The target, a DNA methyltransferase or one domain of it, has this sequence: MALDYDRPTSDYYPTPQKAINSLFSVIDFKNLKEEGWVFAEPCRGEAEAIYRHFPEGSEYCELEEGKDYFSHEWENRPDIIITNPPFKLAMEFLEKSLKEADVCIYLLRLGFLESKKRREFHQKNPPTNLIVLSERPSFVAGGTDKTAYAWYVYDPKNRLGLSQPFYFV

Our starting minibinder has this one: NAEFNREAVADAIDLMYLKADPDGDKELLRQLIARLKRKAEEYGPRGQIFRDMAEAAQRVLDEAEAR

This is the structural model for those sequences.
């Protein structure tokens, strides 16, 4: 059974290039592409803000194109999944991604860590690294709160070789 | 390195969780502080991040107890 979810437009702003550049300052995308890593994006978005940096032909899901991630199976197992999911479904997206790829990198609010409802999930699936954005991106037009964000890196096999648990960019 | 990084992130998550509700369970905060201090000793010079987190956690506890 596919999950029944509603994704309001305000929850799905394109990922700012500044946030993507912060990720590039820590992770050498060019090298990953040269080594032939398989990339996939579960929640591409119309702007393709993250996806446009992937190798040509990388797999993706996008609900508005009829590709529902929760019922989708990748043709090729990804080495790495990078995405910015709708916050309300972030844990469900991530739970699936952790089973599919060696490396998962998710852009999420830091409040994702503070939730009592998600405590068991974090205890079973701690990120291996956090790349904390030094400026809060203003994702919500007319929003009431400014929220700090981080790239949550799940790399249990250490394929990325990141040396520090935290990066403050 | 992955195990060290994962341990540091996991402890930071516990700290962030407890900071969000500092009056809720002071005993869990004390347990986290003790764990962080043990890891700081176990990892030698690399353990500074655990000591730093222990100091941050202690400040949270001190503020909650001063209320």
């Amino acid at each position: 059974m596919a999950l029944d979810y509603d994704r309001p437009t305000s929850d799905y702003y394109p990922t700012p290039q500044k946030a993507i550049n912060s990720l590039f300052s820590v992770i050498d995308f060019k090298n990953l592409k040269e080594e032939g890593w398989v990339f996939a994006e579960p929640c591409r978005g119309e702007a393709e803000a993250i996806y446009r940096h992937f190798p040509e032909g990388s797999e993706y899901c996008e609900l508005e194109e009829g590709k529902d991630y929760f019922s989708h199976e990748w043709e090729n197992r990804p080495d790495i999944i990078i995405t910015n999911p709708p916050f309300k479904l972030a844990m469900e997206f991530l739970e699936k991604s952790l089973k599919e790829a060696d490396v998962c990198i998710y852009l999420l609010r830091l409040g994702f860590l503070e939730s009592k409802k998600r405590r068991e999930f974090h205890q079973k699936n701690p990120p291996t690294n956090l790349i904390v954005l030094s400026e809060r991106p203003s994702f919500v037009a007319g929003g009431t709160d400014k929220t700090a964000y981080a790239w949550y890196v799940y790399d249990p096999k250490n394929r990325l070789g990141l040396s520090q648990p935290f990066y403050f960019v | 390195n992955a195990e060290f990084n994962r341990e540091a992130v996991a402890d930071a998550i516990d700290l962030m969780y407890l900071k969000a509700d500092p009056d809720g369970d002071k005993e869990l905060l004390r347990q986290l502080i003790a764990r962080l201090k043990r890891k700081a000793e176990e990892y030698g010079p690399r353990g500074q991040i655990f000591r730093d987190m222990a100091e941050a956690a202690q400040r949270v506890l001190d503020e909650a107890e001063a209320r």

The binder lays its first helix across a hydrophobic patch that includes the target's Leu113, Pro127, Pro165 and Phe166, bordered by the charged Glu114, Lys116 and Arg119. Every structure and every effect on binding here comes from a computer prediction, and none is measured.

## Round 1: Val9Ser

We begin with Val9Ser. This first-helix valine nestles among the target's Pro127, Asn129, Leu130, Pro165 and Phe166. With the swap, the binder is predicted to bind less avidly, so valine stays. The variant has no reliable placement, probably because a small polar serine fills this largely hydrophobic spot poorly.

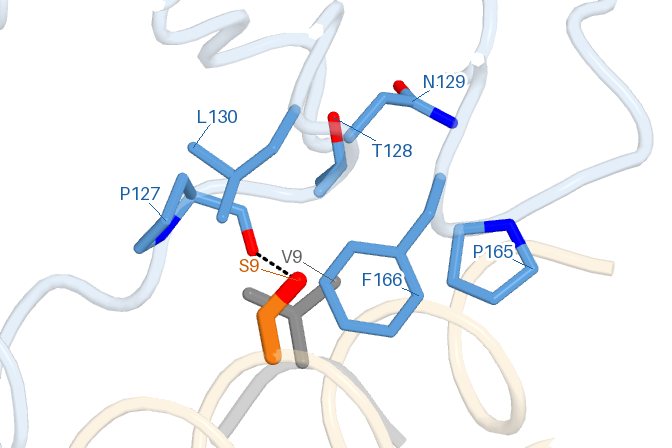
Val9Ser, with the old side chain gray, the new one orange, and target residues including Pro127, Pro165 and Phe166 blue. Only one of the repeated predictions is pictured each time, with dashes for its possible hydrogen bonds; only those that persist from model to model count as bonds in the text.

## Round 2: Met53Gln

Met53, on the binder's third helix, has no consistent partner on the target. Swap in glutamine and the predicted binding ends up much as before, so we keep methionine. Gln53 only grazes the target's Phe166. The binder's Tyr17 gains hydrogen bonds to the target backbone at Leu113 and Ser115, without evident benefit.

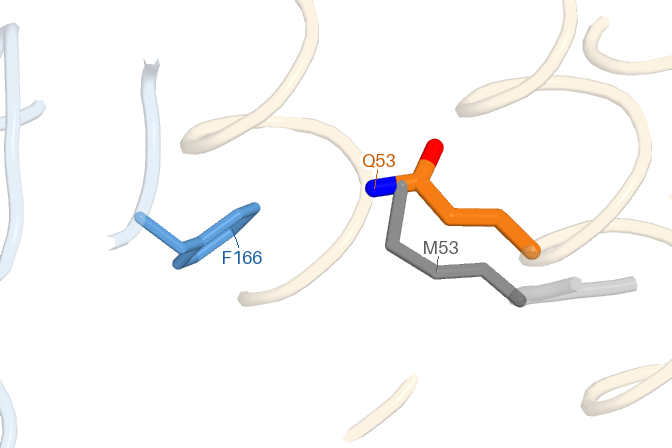
Met53Gln beside the target's Phe166.

## Round 3: Asp14Glu

Asp14Glu lengthens a first-helix side chain that makes no regular contact with the target. Against the starting design, its computed binding is judged better, and we carry it forward. Glu14 forms a salt bridge with the target's Arg119, so the extra methylene plausibly brings the charge within reach. The binder's Tyr17 again finds those backbone hydrogen bonds, while contacts with the target's Lys116 and His122 drop away.

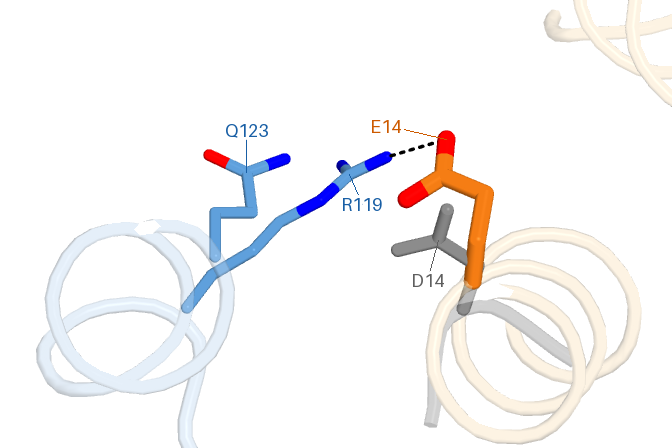
Asp14Glu with the target's Arg119 and Gln123.

## Round 4: Ile49Val

Ile49Val trims a third-helix residue resting on the target's Phe166. After the swap, the expected affinity is about level with the best design so far, and isoleucine stays. Valine still meets Phe166, which suggests that either branched hydrophobic side chain will serve.

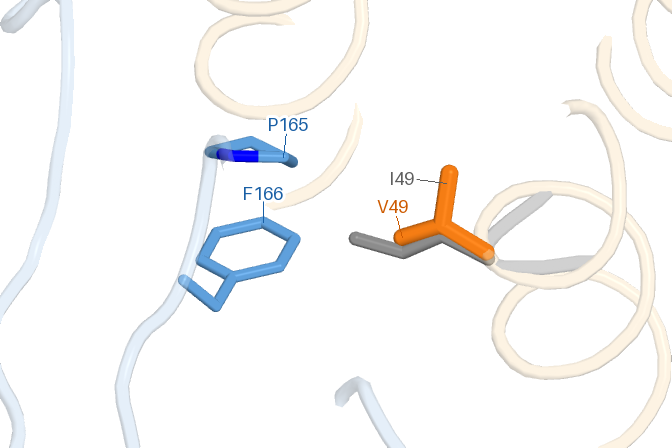
Ile49Val near the target's Pro165 and Phe166, with the old binder laid onto the new pose.

## Round 5: Asn5Gly

Now take Asn5Gly. The binder's Asn5 hydrogen bonds to the backbone of the target's Leu162 and lies against Gln164 and Pro165 in the same loop. With glycine, the binder is predicted to bind far less avidly, and we keep asparagine. No dependable complex emerges. Glycine has no side chain to make those contacts, and it may also loosen the helix.

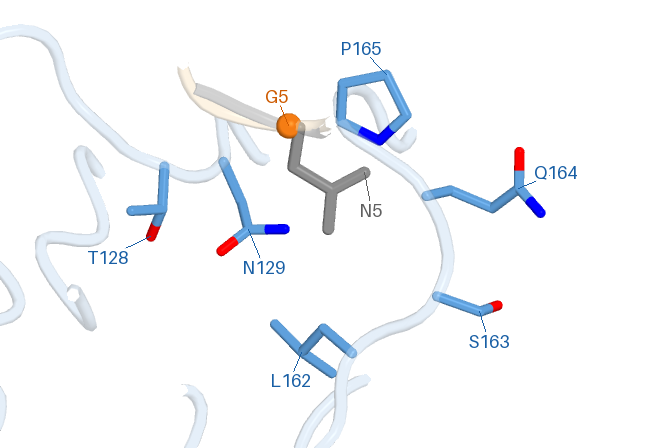
Asn5Gly laid onto the earlier design's pose, near the target's Leu162, Gln164 and Pro165.

## Round 6: Arg6Ile

Next door, the binder's Arg6 leans on the target's Pro126. Swap in isoleucine and we end up with a much weaker binder in the prediction, so arginine stays. The variant's position on the target is uncertain. Perhaps a long, flexible side chain fits here where a stiff, branched one cannot, though that contact alone hardly explains so large a loss.

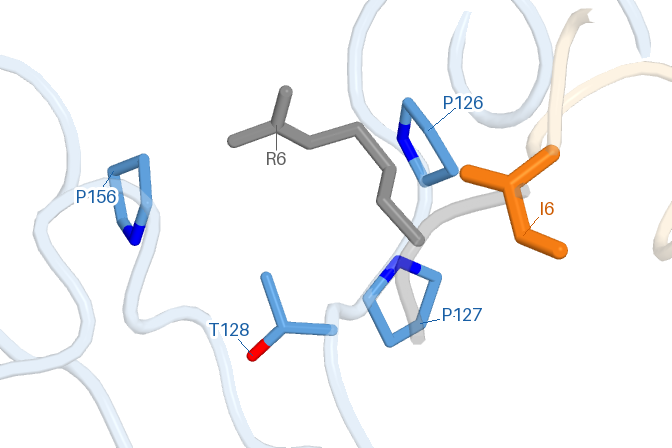
Arg6Ile laid onto the earlier design's pose, with the target's Pro126, Pro127, Thr128 and Pro156.

## Round 7: Ala10Arg

Ala10Arg enlarges another binder residue touching the target's Pro126. Set against the best design so far, its modelled binding is judged about equivalent, and we leave it behind. Arginine touches the same proline and finds no charged partner, so its extra length seems to add little.

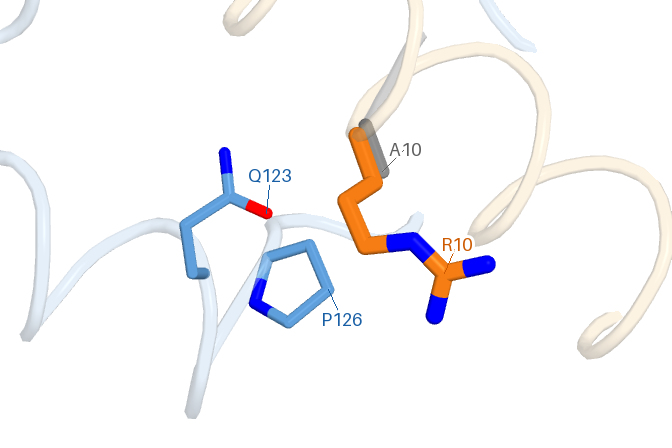
Ala10Arg with the target's Gln123 and Pro126.

## Round 8: Phe4Tyr

Phe4Tyr adds a hydroxyl to a first-helix ring that lies on the target's Pro165. After this swap, the binder shows a predicted loss in affinity, so phenylalanine remains. Tyrosine only skims the proline. The more polar ring may sit differently, giving up a useful hydrophobic contact.

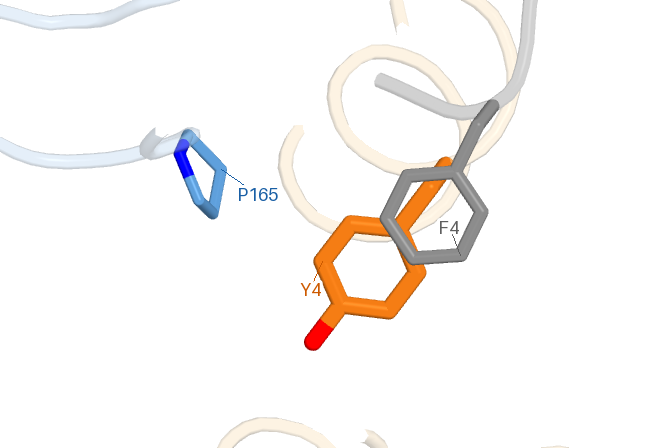
Phe4Tyr beside the target's Pro165.

## Round 9: Tyr17Arg

The binder's Tyr17 hydrogen bonds to the target backbone at Leu113 and Ser115, and rests against Ser115 and Arg119. With Tyr17Arg, the binder is expected to hold the target less avidly, and tyrosine stays. Arginine loses the hydrogen bonds and puts its positive charge close to the target's Arg119, making repulsion a likely contributor.

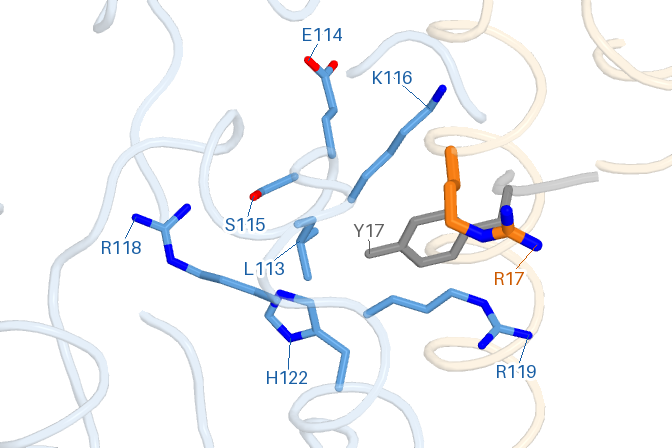
Tyr17Arg among target residues including Leu113, Ser115 and Arg119.

## Round 10: Ile13Val

The binder's Ile13, midway along the first helix, presses on the target's Leu113. Swap in valine and the computed binding ends up weaker, so we retain isoleucine. There is no trustworthy pose to inspect, but the shorter side chain may fall short of the leucine. Notice that the same trim is tolerated at binder position 49.

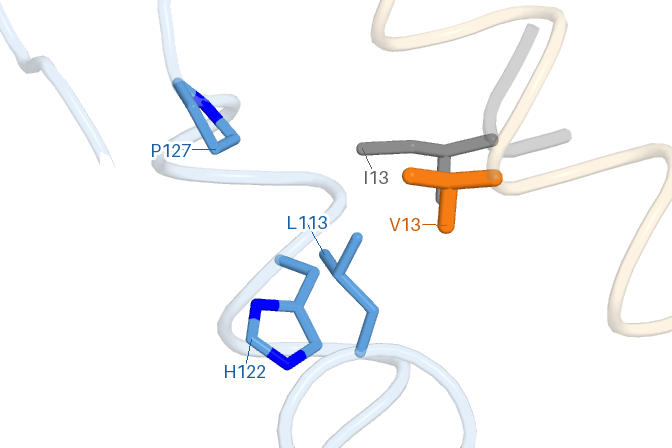
Ile13Val with the target's Leu113, His122 and Pro127.

## Round 11: Glu14Lys

Glu14Lys reverses the charge of the binder residue paired with the target's Arg119. Compared with the best design so far, its predicted binding is judged worse, and glutamate stays. The variant cannot be placed with confidence. One reading covers all three residues tried here: aspartate is too short, glutamate reaches the arginine, and lysine is repelled.

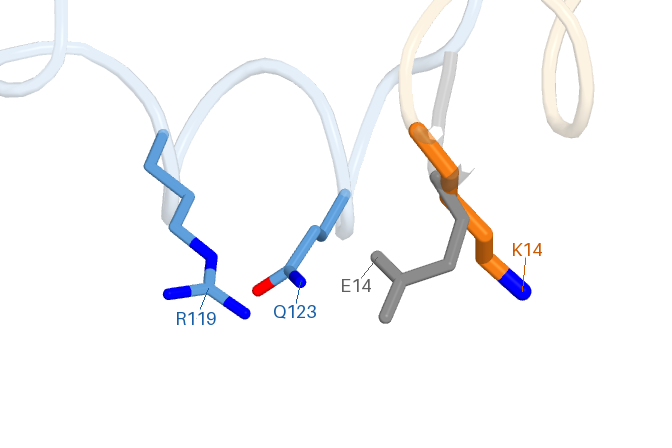
Glu14Lys with the target's Arg119 and Gln123.

## Round 12: Leu18Val

Leu18Val shortens a first-helix residue that just brushes the target's Arg119. After the swap, modelled affinity is roughly at parity, and leucine is kept. Valine makes no lasting contact, so there was apparently little to lose at this fringe position.

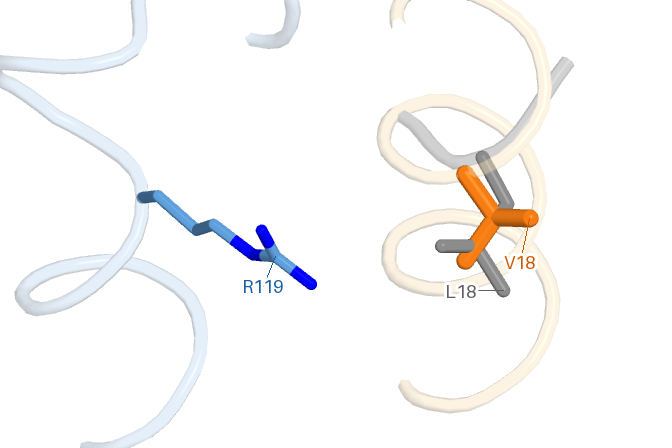
Leu18Val beside the target's Arg119.

## Round 13: Ala2Leu

Near the binder's N-terminus, Ala2 touches the target's Asn158. With Ala2Leu, the binder is predicted to bind more avidly, and this becomes the best design so far. Leucine reaches the target's Thr128, and other first-helix residues gain contacts with the target's Phe166, Asn129 and His122. The larger side chain may seat the helix better, even though the binder's Tyr17 loses its backbone hydrogen bonds.

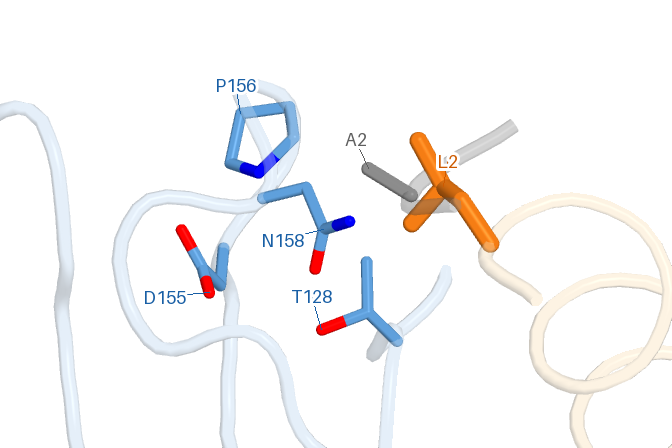
Ala2Leu with the target's Thr128, Asp155, Pro156 and Asn158.

## Round 14: Asn5Ser

Asn5Ser returns us to the binder asparagine that bonds to the target's Leu162 backbone and touches Gln164 and Pro165. Swap in serine and the expected binding ends up far weaker, so asparagine stays. No convincing pose is found. Serine can form hydrogen bonds, yet fares like glycine, which suggests that asparagine's reach and shape are what count.

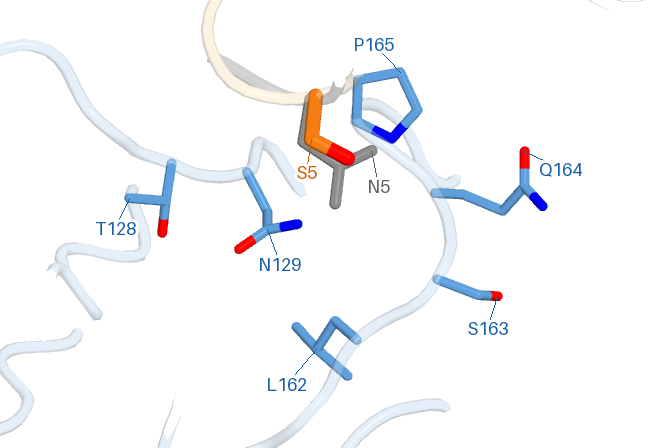
Asn5Ser laid onto the earlier design's pose, near the target's Leu162, Gln164 and Pro165.

## Round 15: Leu28Ser

Leu28Ser takes us to the binder's second helix, where leucine has only a glancing contact with the target's Arg119. Against the best design so far, its computed binding is judged better, and we adopt it. Serine has no regular target partner. Elsewhere, the binder's Lys19 gains a salt bridge to the target's Glu114, and the binder's Ala56 meets the target's Val140. The benefit may be indirect, through a shift in how the helices settle.

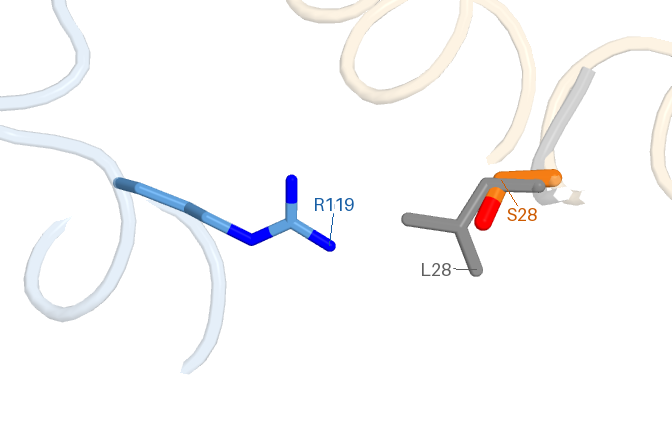
Leu28Ser with the target's Arg119.

## Round 16: Met53Gln

Met53Gln comes up again, and the binder's methionine now lies against the target's Phe139 and Phe166. After the swap, the binder shows a predicted drop in affinity, so methionine stays. Glutamine makes only faint contact with those rings and the target's Val140. A swap that was neutral earlier probably costs something now because there is hydrophobic packing to lose.

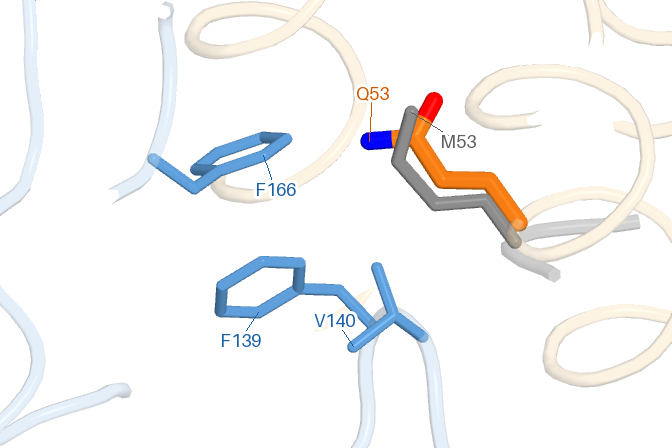
Met53Gln with the target's Phe139, Val140 and Phe166.

## Round 17: Asp52Ala

The binder's Asp52, also on the third helix, sits against the target's Val140. With Asp52Ala, the binder is expected to bind far less avidly, and aspartate is retained. Alanine loses hold of the target, and the binder's Ala8, Ala12 and Ile13 lose contacts with the target's Phe166, Phe139 and Pro126, respectively. That hints at a wider shift, though the contacts don't fully explain the size of the loss.

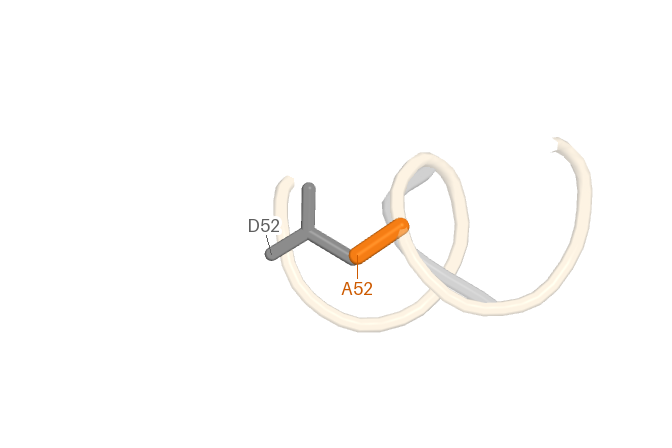
Asp52Ala, with the old binder laid onto the new pose and no target residue close enough to draw.

## Round 18: Ala56Ser

Ala56Ser adds a hydroxyl to a third-helix residue tucked against the target's Phe139 and Val140. Beside the best design so far, its modelled binding is judged worse, so alanine stays. Serine hydrogen bonds to the backbone of the target's Ser138, but the binder's Lys19 loses its salt bridge and its Arg59 loses a hydrogen bond to the target's Ala141 backbone. The new bond apparently fails to repay those losses.

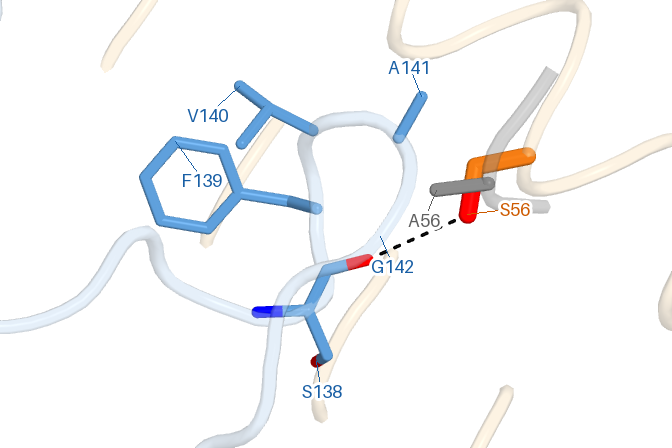
Ala56Ser beside target residues Ser138 through Gly142.

## What this target wants

The best design overall carries Ala2Leu, Asp14Glu and Leu28Ser. It has a confidently modelled interface and is predicted to bind far better than the start.

Here is its sequence: NLEFNREAVADAIELMYLKADPDGDKESLRQLIARLKRKAEEYGPRGQIFRDMAEAAQRVLDEAEAR

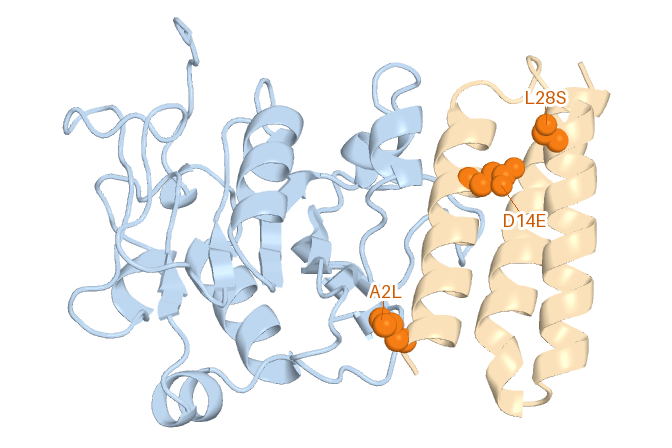
The final complex, with the target pale blue, the binder pale orange, and the side chains from Ala2Leu, Asp14Glu and Leu28Ser as orange spheres.

On the binder's first helix, the predictions favor Asn5 for bonding to the target's Leu162 backbone, surrounded by hydrophobic side chains. Leu2 meets the target's Thr128, Phe4 its Pro165, Val9 its Pro127 and Phe166, and Ile13 its Leu113. Arginine is strongly preferred to isoleucine at binder position 6, for unclear reasons.

Near the target's Arg119, the predictions favor the binder's Glu14 and Tyr17, although the Glu14 salt bridge is not among the final modelled contacts. They also prefer serine to leucine at binder position 28, just off the interface.

On the binder's third helix, they favor isoleucine or valine at 49, Asp52, Met53 and a small, nonpolar Ala56, together covering the target's Phe139, Val140 and Phe166. What they advise against in the binder is shortening residues 5, 13 or 52, adding polarity at 4, 9, 53 or 56, and placing a positive charge at 14 or 17.